The target is a bacterial 2Fe-2S ferredoxin-type domain-containing protein.

Target sequence: MDQAAKIKLHISGKTYEIECDPDETVLEAALRQDIDAPYSCMSGTCNACQAKVVAGKVEMETCEALTPEEVESGECLTCQAHPTTNSIELRYPI

Starting antibody Fv, numbered sequentially along each chain: VH: EVHLLESGGNLVQPGGSLRLSCAASGFTISDYQMSWVRQAPGKGLEWVSGVAANSGDTDYADAVKGRFTITRDNSKNTLYLQMNSLRAEDTAIYYCAKFGYFPPDPNPGSWGQGTLVTVSS VL: DIQMTQSPSSLSASVGDRVTITCQASQDIYSFLAWYQQKPGKAPELRIYDADTLHTGVPSRFSGSGSGTDFTFTISSLQPEDIATYYCQQYLTDPLTFGPGTKVDIK

All structures and binding outcomes here are computed predictions, with no experimental measurement behind them.

Trial 1 makes light-chain L92Y and T93N in the starting template, and predicted binding is far weaker. In the template, light-chain L92 rests against target H10, while T93 hydrogen-bonds to target T15 and the G13 backbone. The variant has no reliable pose. Larger side chains may fit this part of CDR-L3 poorly, but the two effects cannot be separated.

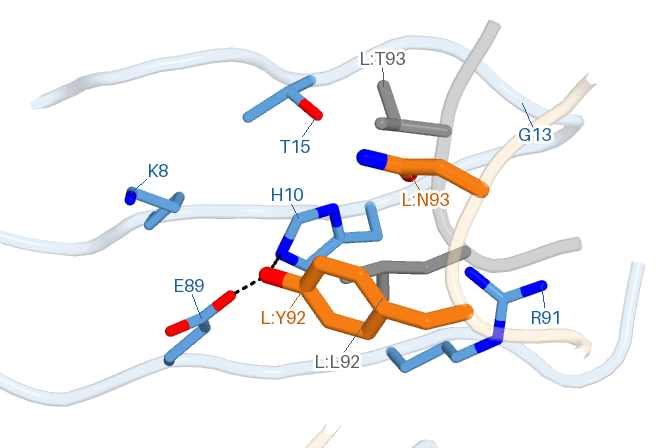
Light-chain L92Y and T93N near target H10, G13 and T15, with old side chains gray, new ones orange and target residues blue. The close-ups each come from a single predicted structure, whose polar contacts are dashed; some don't hold up in repeat predictions, and the text doesn't count them.

Trial 2 combines heavy-chain F102I with light-chain F32E and T93S, and comes out far behind in the prediction. The template's heavy-chain F102 lies against target P93 and I94, and its light-chain F32 against target V54 and R91. The variant cannot be placed confidently. Removing both rings plausibly costs nonpolar packing, although the edit to hydrogen-bonding light-chain T93 may contribute.

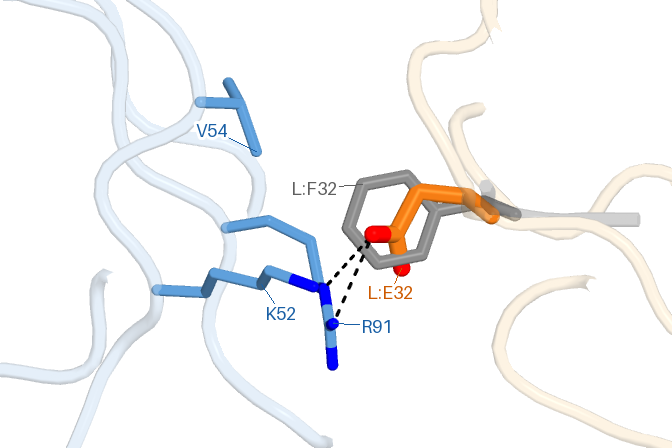
Light-chain F32E beside target K52, V54 and R91.

In trial 3, heavy-chain A52T with light-chain T93Q and D94S greatly weakens predicted binding. Heavy-chain A52 only grazes target S12 and K14, whereas light-chain T93 and D94 hydrogen-bond to the backbone of target G13. No dependable pose emerges, so a disturbed fit around that glycine is only a possible explanation.

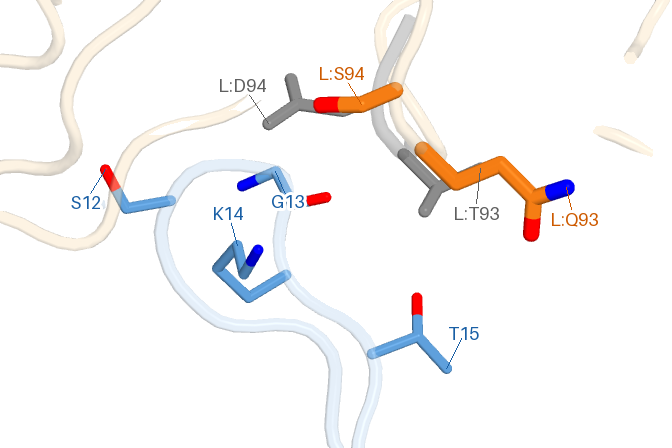
Light-chain T93Q and D94S, overlaid on the template's pose, near target S12, G13, K14 and T15.

With heavy-chain D57N and T58R, trial 4 falls far behind in the prediction. In the template, heavy-chain D57 sits at the edge of target K14 and Y16, and the heavy-chain T58 backbone hydrogen-bonds to that lysine. The new arrangement is uncertain, but removing an acid and adding a base could make CDR-H2 less hospitable to the lysine's positive charge.

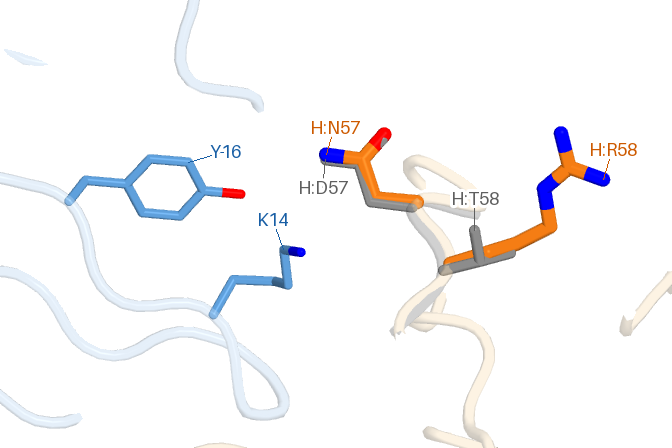
Heavy-chain D57N and T58R, overlaid on the template's pose, beside target K14 and Y16.

Trial 5 introduces heavy-chain Y101F and G109A with light-chain T93D, and predicted binding is stronger. Light-chain D93 keeps the hydrogen bond to target T15 and exchanges the one to G13 for one to H10, a reasonable partner for a carboxylate. Light-chain Y91 also gains packing against target R91. Heavy-chain residue 101 still only brushes target P93, and residue 109 makes no lasting contact. No edit is isolated, and all three enter the template.

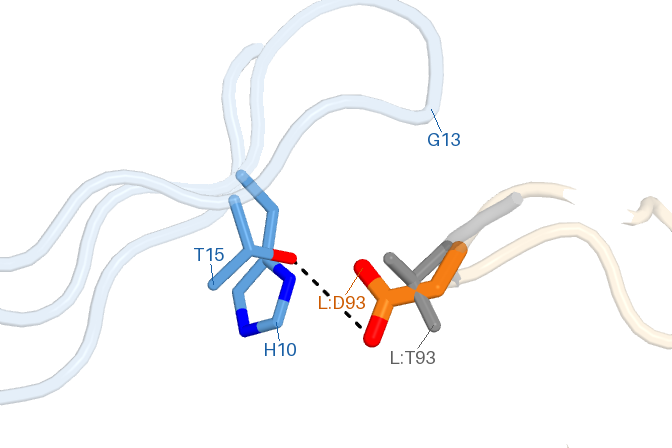
Light-chain T93D among target H10, G13 and T15.

Heavy-chain F101Y and light-chain Y91K leave trial 6 far behind the new template in the prediction. Light-chain Y91 had packed against target R91 and hydrogen-bonded to it through the backbone; the variant has no trustworthy pose. Because the heavy-chain edit merely restores the starting residue, a lysine placed beside the target's arginine is the likelier cause.

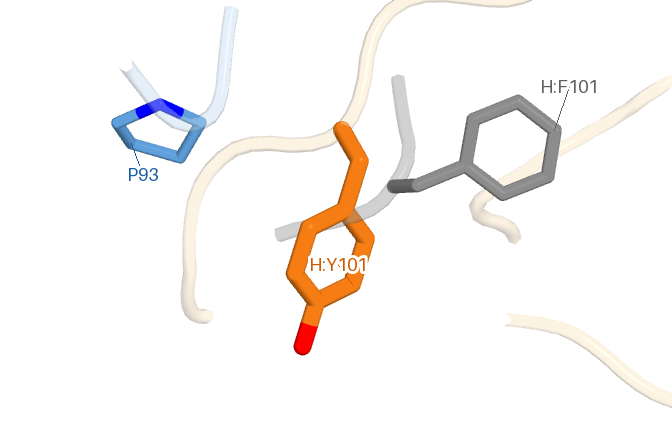
Heavy-chain F101Y, overlaid on the template's pose, next to target P93.

Trial 7, with heavy-chain F101P and light-chain Y91F and D93T, comes out ahead in the prediction. Heavy-chain P101 settles against target P93 and I94, where phenylalanine made little contact, and neighboring heavy-chain F102 trades its packing on target P93 for a backbone-to-backbone hydrogen bond. Light-chain F91 retains the contacts with target R91, suggesting that they do not need the hydroxyl. Light-chain T93 again bonds to target G13 and T15. A closer fit at the target's C-terminus may explain the gain, and this variant becomes the template.

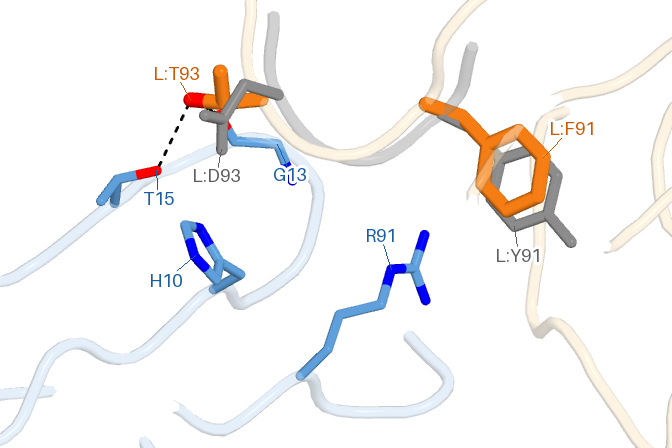
Light-chain D93T and Y91F with target H10, G13, T15 and R91.

For trial 8, the edits are heavy-chain D31R, Y32S and P103I, and predicted binding is weaker. Heavy-chain residue 31 stays marginal to target I94, and S32 loses a faint contact with target S12. Heavy-chain I103 packs against target P93, which the proline only skimmed. These contacts do not explain the decline.

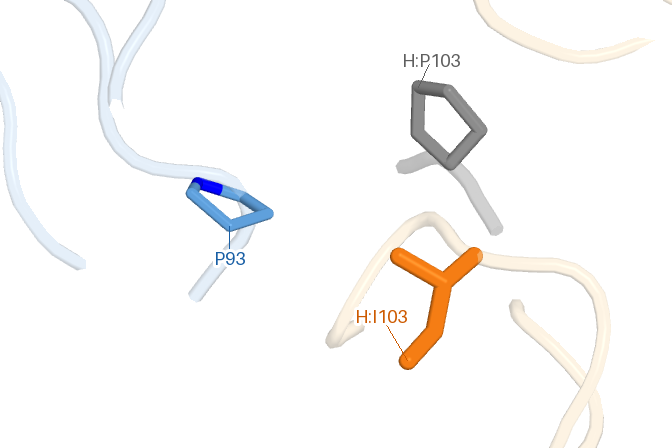
Heavy-chain P103I beside target P93.

Trial 9 joins heavy-chain D57L to light-chain L92F and D94L, and comes out behind in the prediction. The antibody adopts a different pose. Light-chain F92 keeps target H10 and adds contacts with target R91, but heavy-chain L57 leaves target K14. Light-chain L94 gives up the backbone bond and packing at target G13 and lies against target I94. Losing two acids near the target's lysine may outweigh the new packing.

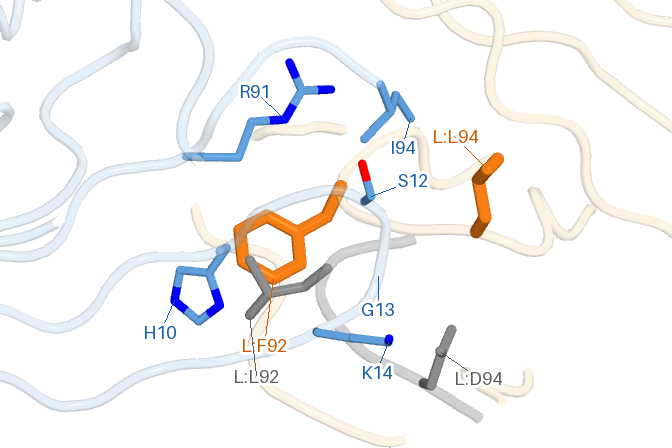
Light-chain L92F and D94L with target H10, G13, K14, R91 and I94.

Heavy-chain A52G, F102D and P103I make predicted binding much weaker in trial 10. Of the replaced residues, only heavy-chain F102 has a substantial contact, its backbone bond to target P93. The variant's placement is unresolved. Aspartate could in principle keep that bond, but its charge may suit the nonpolar surroundings poorly.

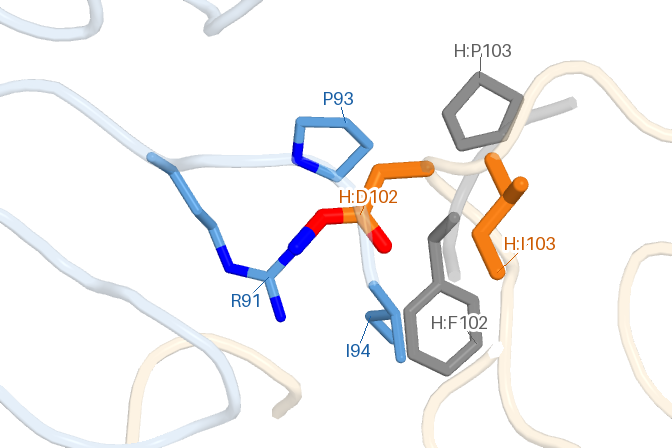
Heavy-chain F102D and P103I near target R91, P93 and I94.

Trial 11 pairs heavy-chain F102D with light-chain F91Y and finishes far behind in the prediction. The replaced residues contact target P93 and R91, respectively, and no convincing pose remains. Since earlier templates accommodate light-chain Y91, suspicion falls mainly on the aspartate shared with trial 10.

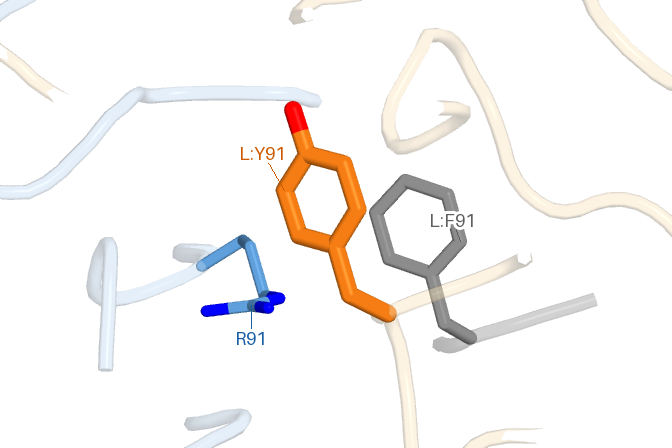
Light-chain F91Y next to target R91.

In trial 12, heavy-chain Q33N and A53S weaken predicted binding. Heavy-chain N33 turns a glancing contact with target S12 into packing and a hydrogen bond, and heavy-chain N54 gains contacts with target S12, D36 and I94. However, heavy-chain residue 53 loses its backbone bond to target S12, heavy-chain D57 its packing on target K14, and light-chain T93 its bond to target T15. The new contacts apparently fail to compensate for those displaced.

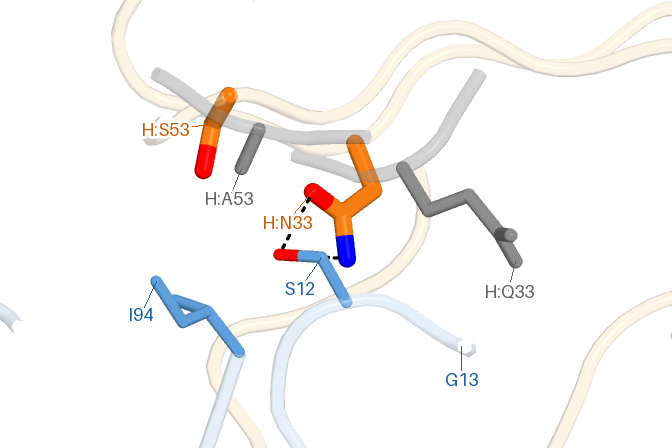
Heavy-chain Q33N and A53S with target S12, G13 and I94.

Trial 13 makes heavy-chain Y32S and Q33K, and predicted binding is essentially unchanged. Heavy-chain K33 packs against target S12 and hydrogen-bonds to its backbone, where glutamine made only light contact, while heavy-chain S32 loses the tyrosine's slight touch on that serine. The added contact brings no clear net benefit, and the template is retained.

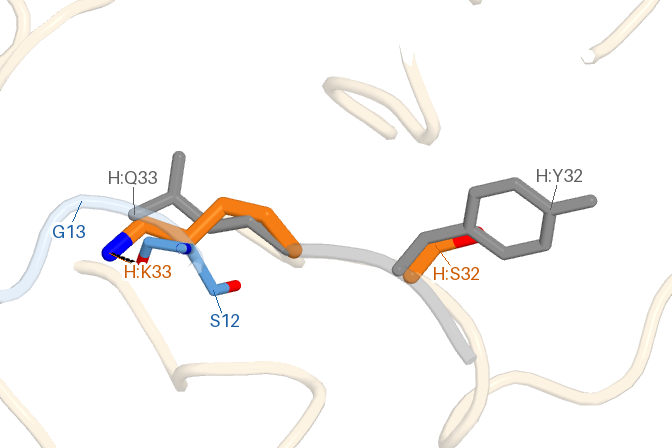
Heavy-chain Q33K and Y32S near target S12 and G13.

With heavy-chain P104G and N107D plus light-chain D94Y, trial 14 comes out far behind in the prediction. Neither heavy-chain position steadily contacts the target before or after. Light-chain Y94 loses the aspartate's hold on target G13 and only grazes target I94. The pose shifts, and despite some new packing, heavy-chain A53 loses its bond to target S12, while heavy-chain D57 and D59 lose their packing and salt bridge with target K14. The bulky tyrosine may push this target loop out of register.

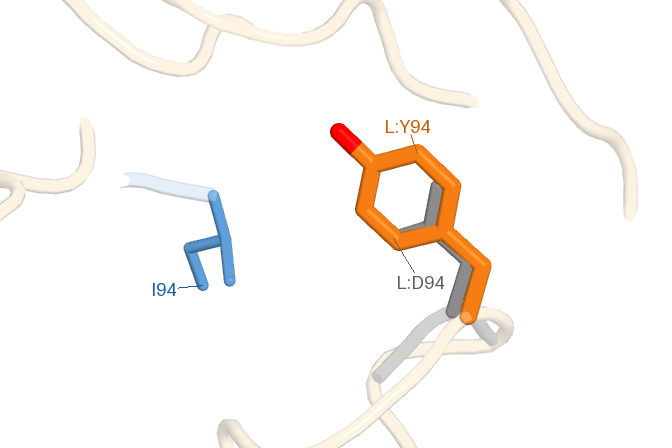
Light-chain D94Y near target I94, with the template overlaid on the variant's pose.

Trial 15 carries heavy-chain D57Y and P101L with light-chain T93Q, and predicted binding is much weaker. Each edit alters a contact site: heavy-chain D57 at target K14, heavy-chain P101 at target P93 and I94, and light-chain T93 at target G13 and T15. All three replacements are larger and could crowd the interface, but there is no reliable pose to confirm this.

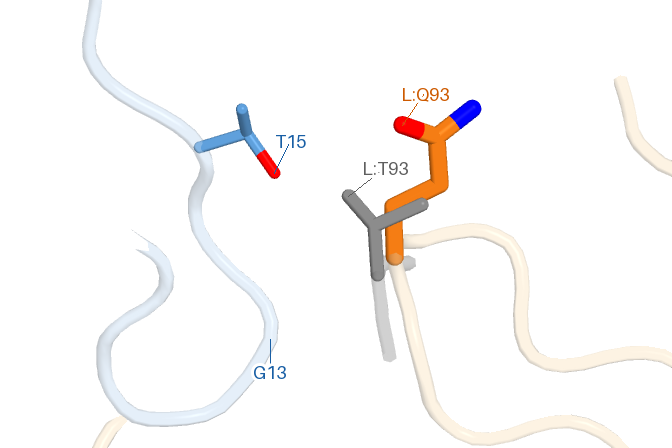
Light-chain T93Q, overlaid on the template's pose, beside target G13 and T15.

Heavy-chain S55G with light-chain S31F and D94L puts trial 16 far behind in the prediction. In the template, heavy-chain S55 rests on target D36, light-chain S31 has no persistent contact, and light-chain D94 holds target G13. The variant cannot be positioned with confidence. Every variant replacing that aspartate has fared worse, which suggests that it matters, although it is never edited alone.

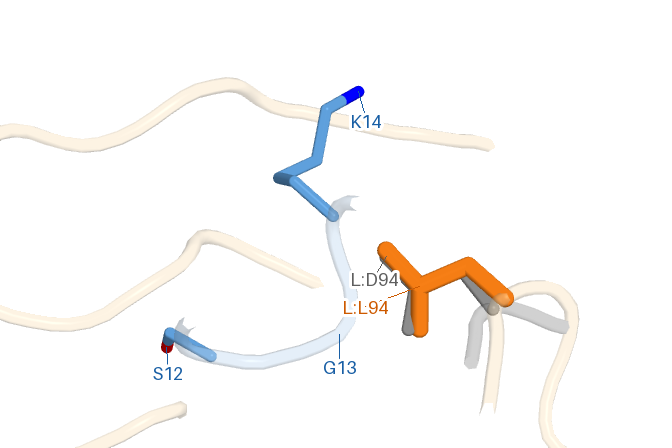
Light-chain D94L, overlaid on the template's pose, near target S12, G13 and K14.

Trial 17 makes heavy-chain P101Y and P104S, and predicted binding is stronger. Heavy-chain Y101 keeps packing against target P93 and adds backbone-to-backbone hydrogen bonds with target P93 and I94, while heavy-chain S104 comes just within reach of target N47. Heavy-chain F102 exchanges its backbone bond for packing on target I94, and heavy-chain A52 and N54 close against target K14 and D36, respectively. Light-chain F91 loses packing on target R91, and light-chain T93 its bond to target T15. Since the starting design's Y101 hardly engages the target, removing both prolines may let CDR-H3 settle differently. Both edits pass into the template.

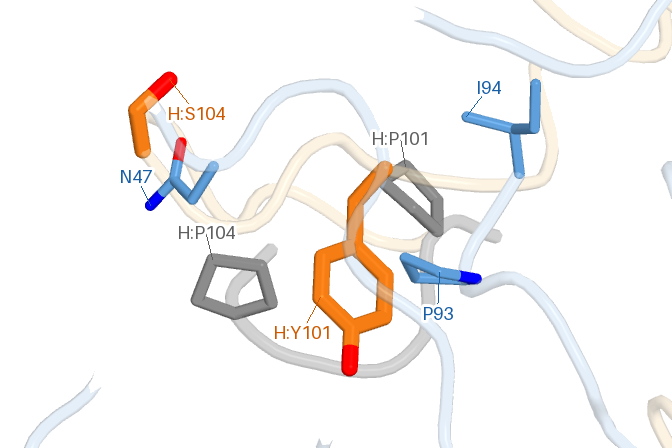
Heavy-chain P101Y and P104S with target N47, P93 and I94.

In trial 18, heavy-chain S55N with light-chain F32L and L92F comes out far behind in the prediction. The template's light-chain F32 spans target K52, V54 and R91, light-chain L92 meets target H10, and heavy-chain S55 is peripheral. No credible pose is obtained. Leucine may cover the first patch less well than a flat ring, though the other edits could share responsibility.

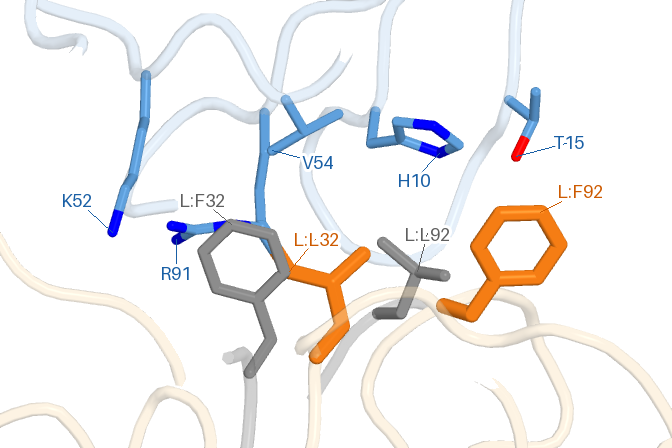
Light-chain F32L and L92F near target H10, K52, V54 and R91.

The best design overall is the trial 17 variant, whose predicted binding is far stronger than that of the start and whose interface is modelled with confidence. Its net edits are heavy-chain P104S and G109A and light-chain Y91F.

Final sequence: VH: EVHLLESGGNLVQPGGSLRLSCAASGFTISDYQMSWVRQAPGKGLEWVSGVAANSGDTDYADAVKGRFTITRDNSKNTLYLQMNSLRAEDTAIYYCAKFGYFPSDPNPASWGQGTLVTVSS VL: DIQMTQSPSSLSASVGDRVTITCQASQDIYSFLAWYQQKPGKAPELRIYDADTLHTGVPSRFSGSGSGTDFTFTISSLQPEDIATYYCQQFLTDPLTFGPGTKVDIK

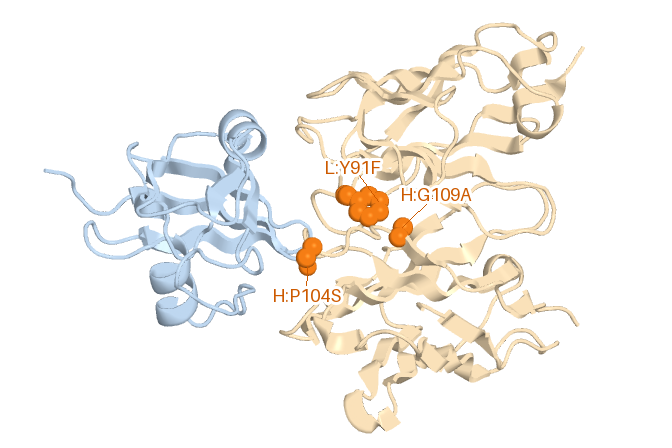
The whole final complex, with the target pale blue, the binder pale orange and side chains that differ from the start as orange spheres.

The predictions favor a binder that holds both the target's S12 to K14 segment and its C-terminus, although side-chain preferences are inferred from combined edits. Heavy-chain Q33, A53 and T58 and light-chain T93 and D94 hydrogen-bond to the first site, all through backbone atoms on one or both sides. Acids suit the surroundings of target K14, where heavy-chain D57 packs and heavy-chain D59 and light-chain D94 form salt bridges. Nearby, the favored designs keep alanine at heavy-chain 52 and 53 and threonine or aspartate at light-chain 93.

At target P93 and I94, the predictions favor aromatic heavy-chain Y101 and F102, followed by P103 against target Q50 and P93, and then a serine. Along the target's strands, they favor light-chain Y30 at target V54 and E89, light-chain F32 across target K52, V54 and R91, an aromatic light-chain residue 91 beside target R91, and light-chain L92 against target H10. They disfavor variants that add positive charge near target K14 or R91, strip the ring from heavy-chain F102 or light-chain F32, enlarge light-chain L92 or replace light-chain D94. New contacts do not improve predicted binding when they come with a looser hold on target K14.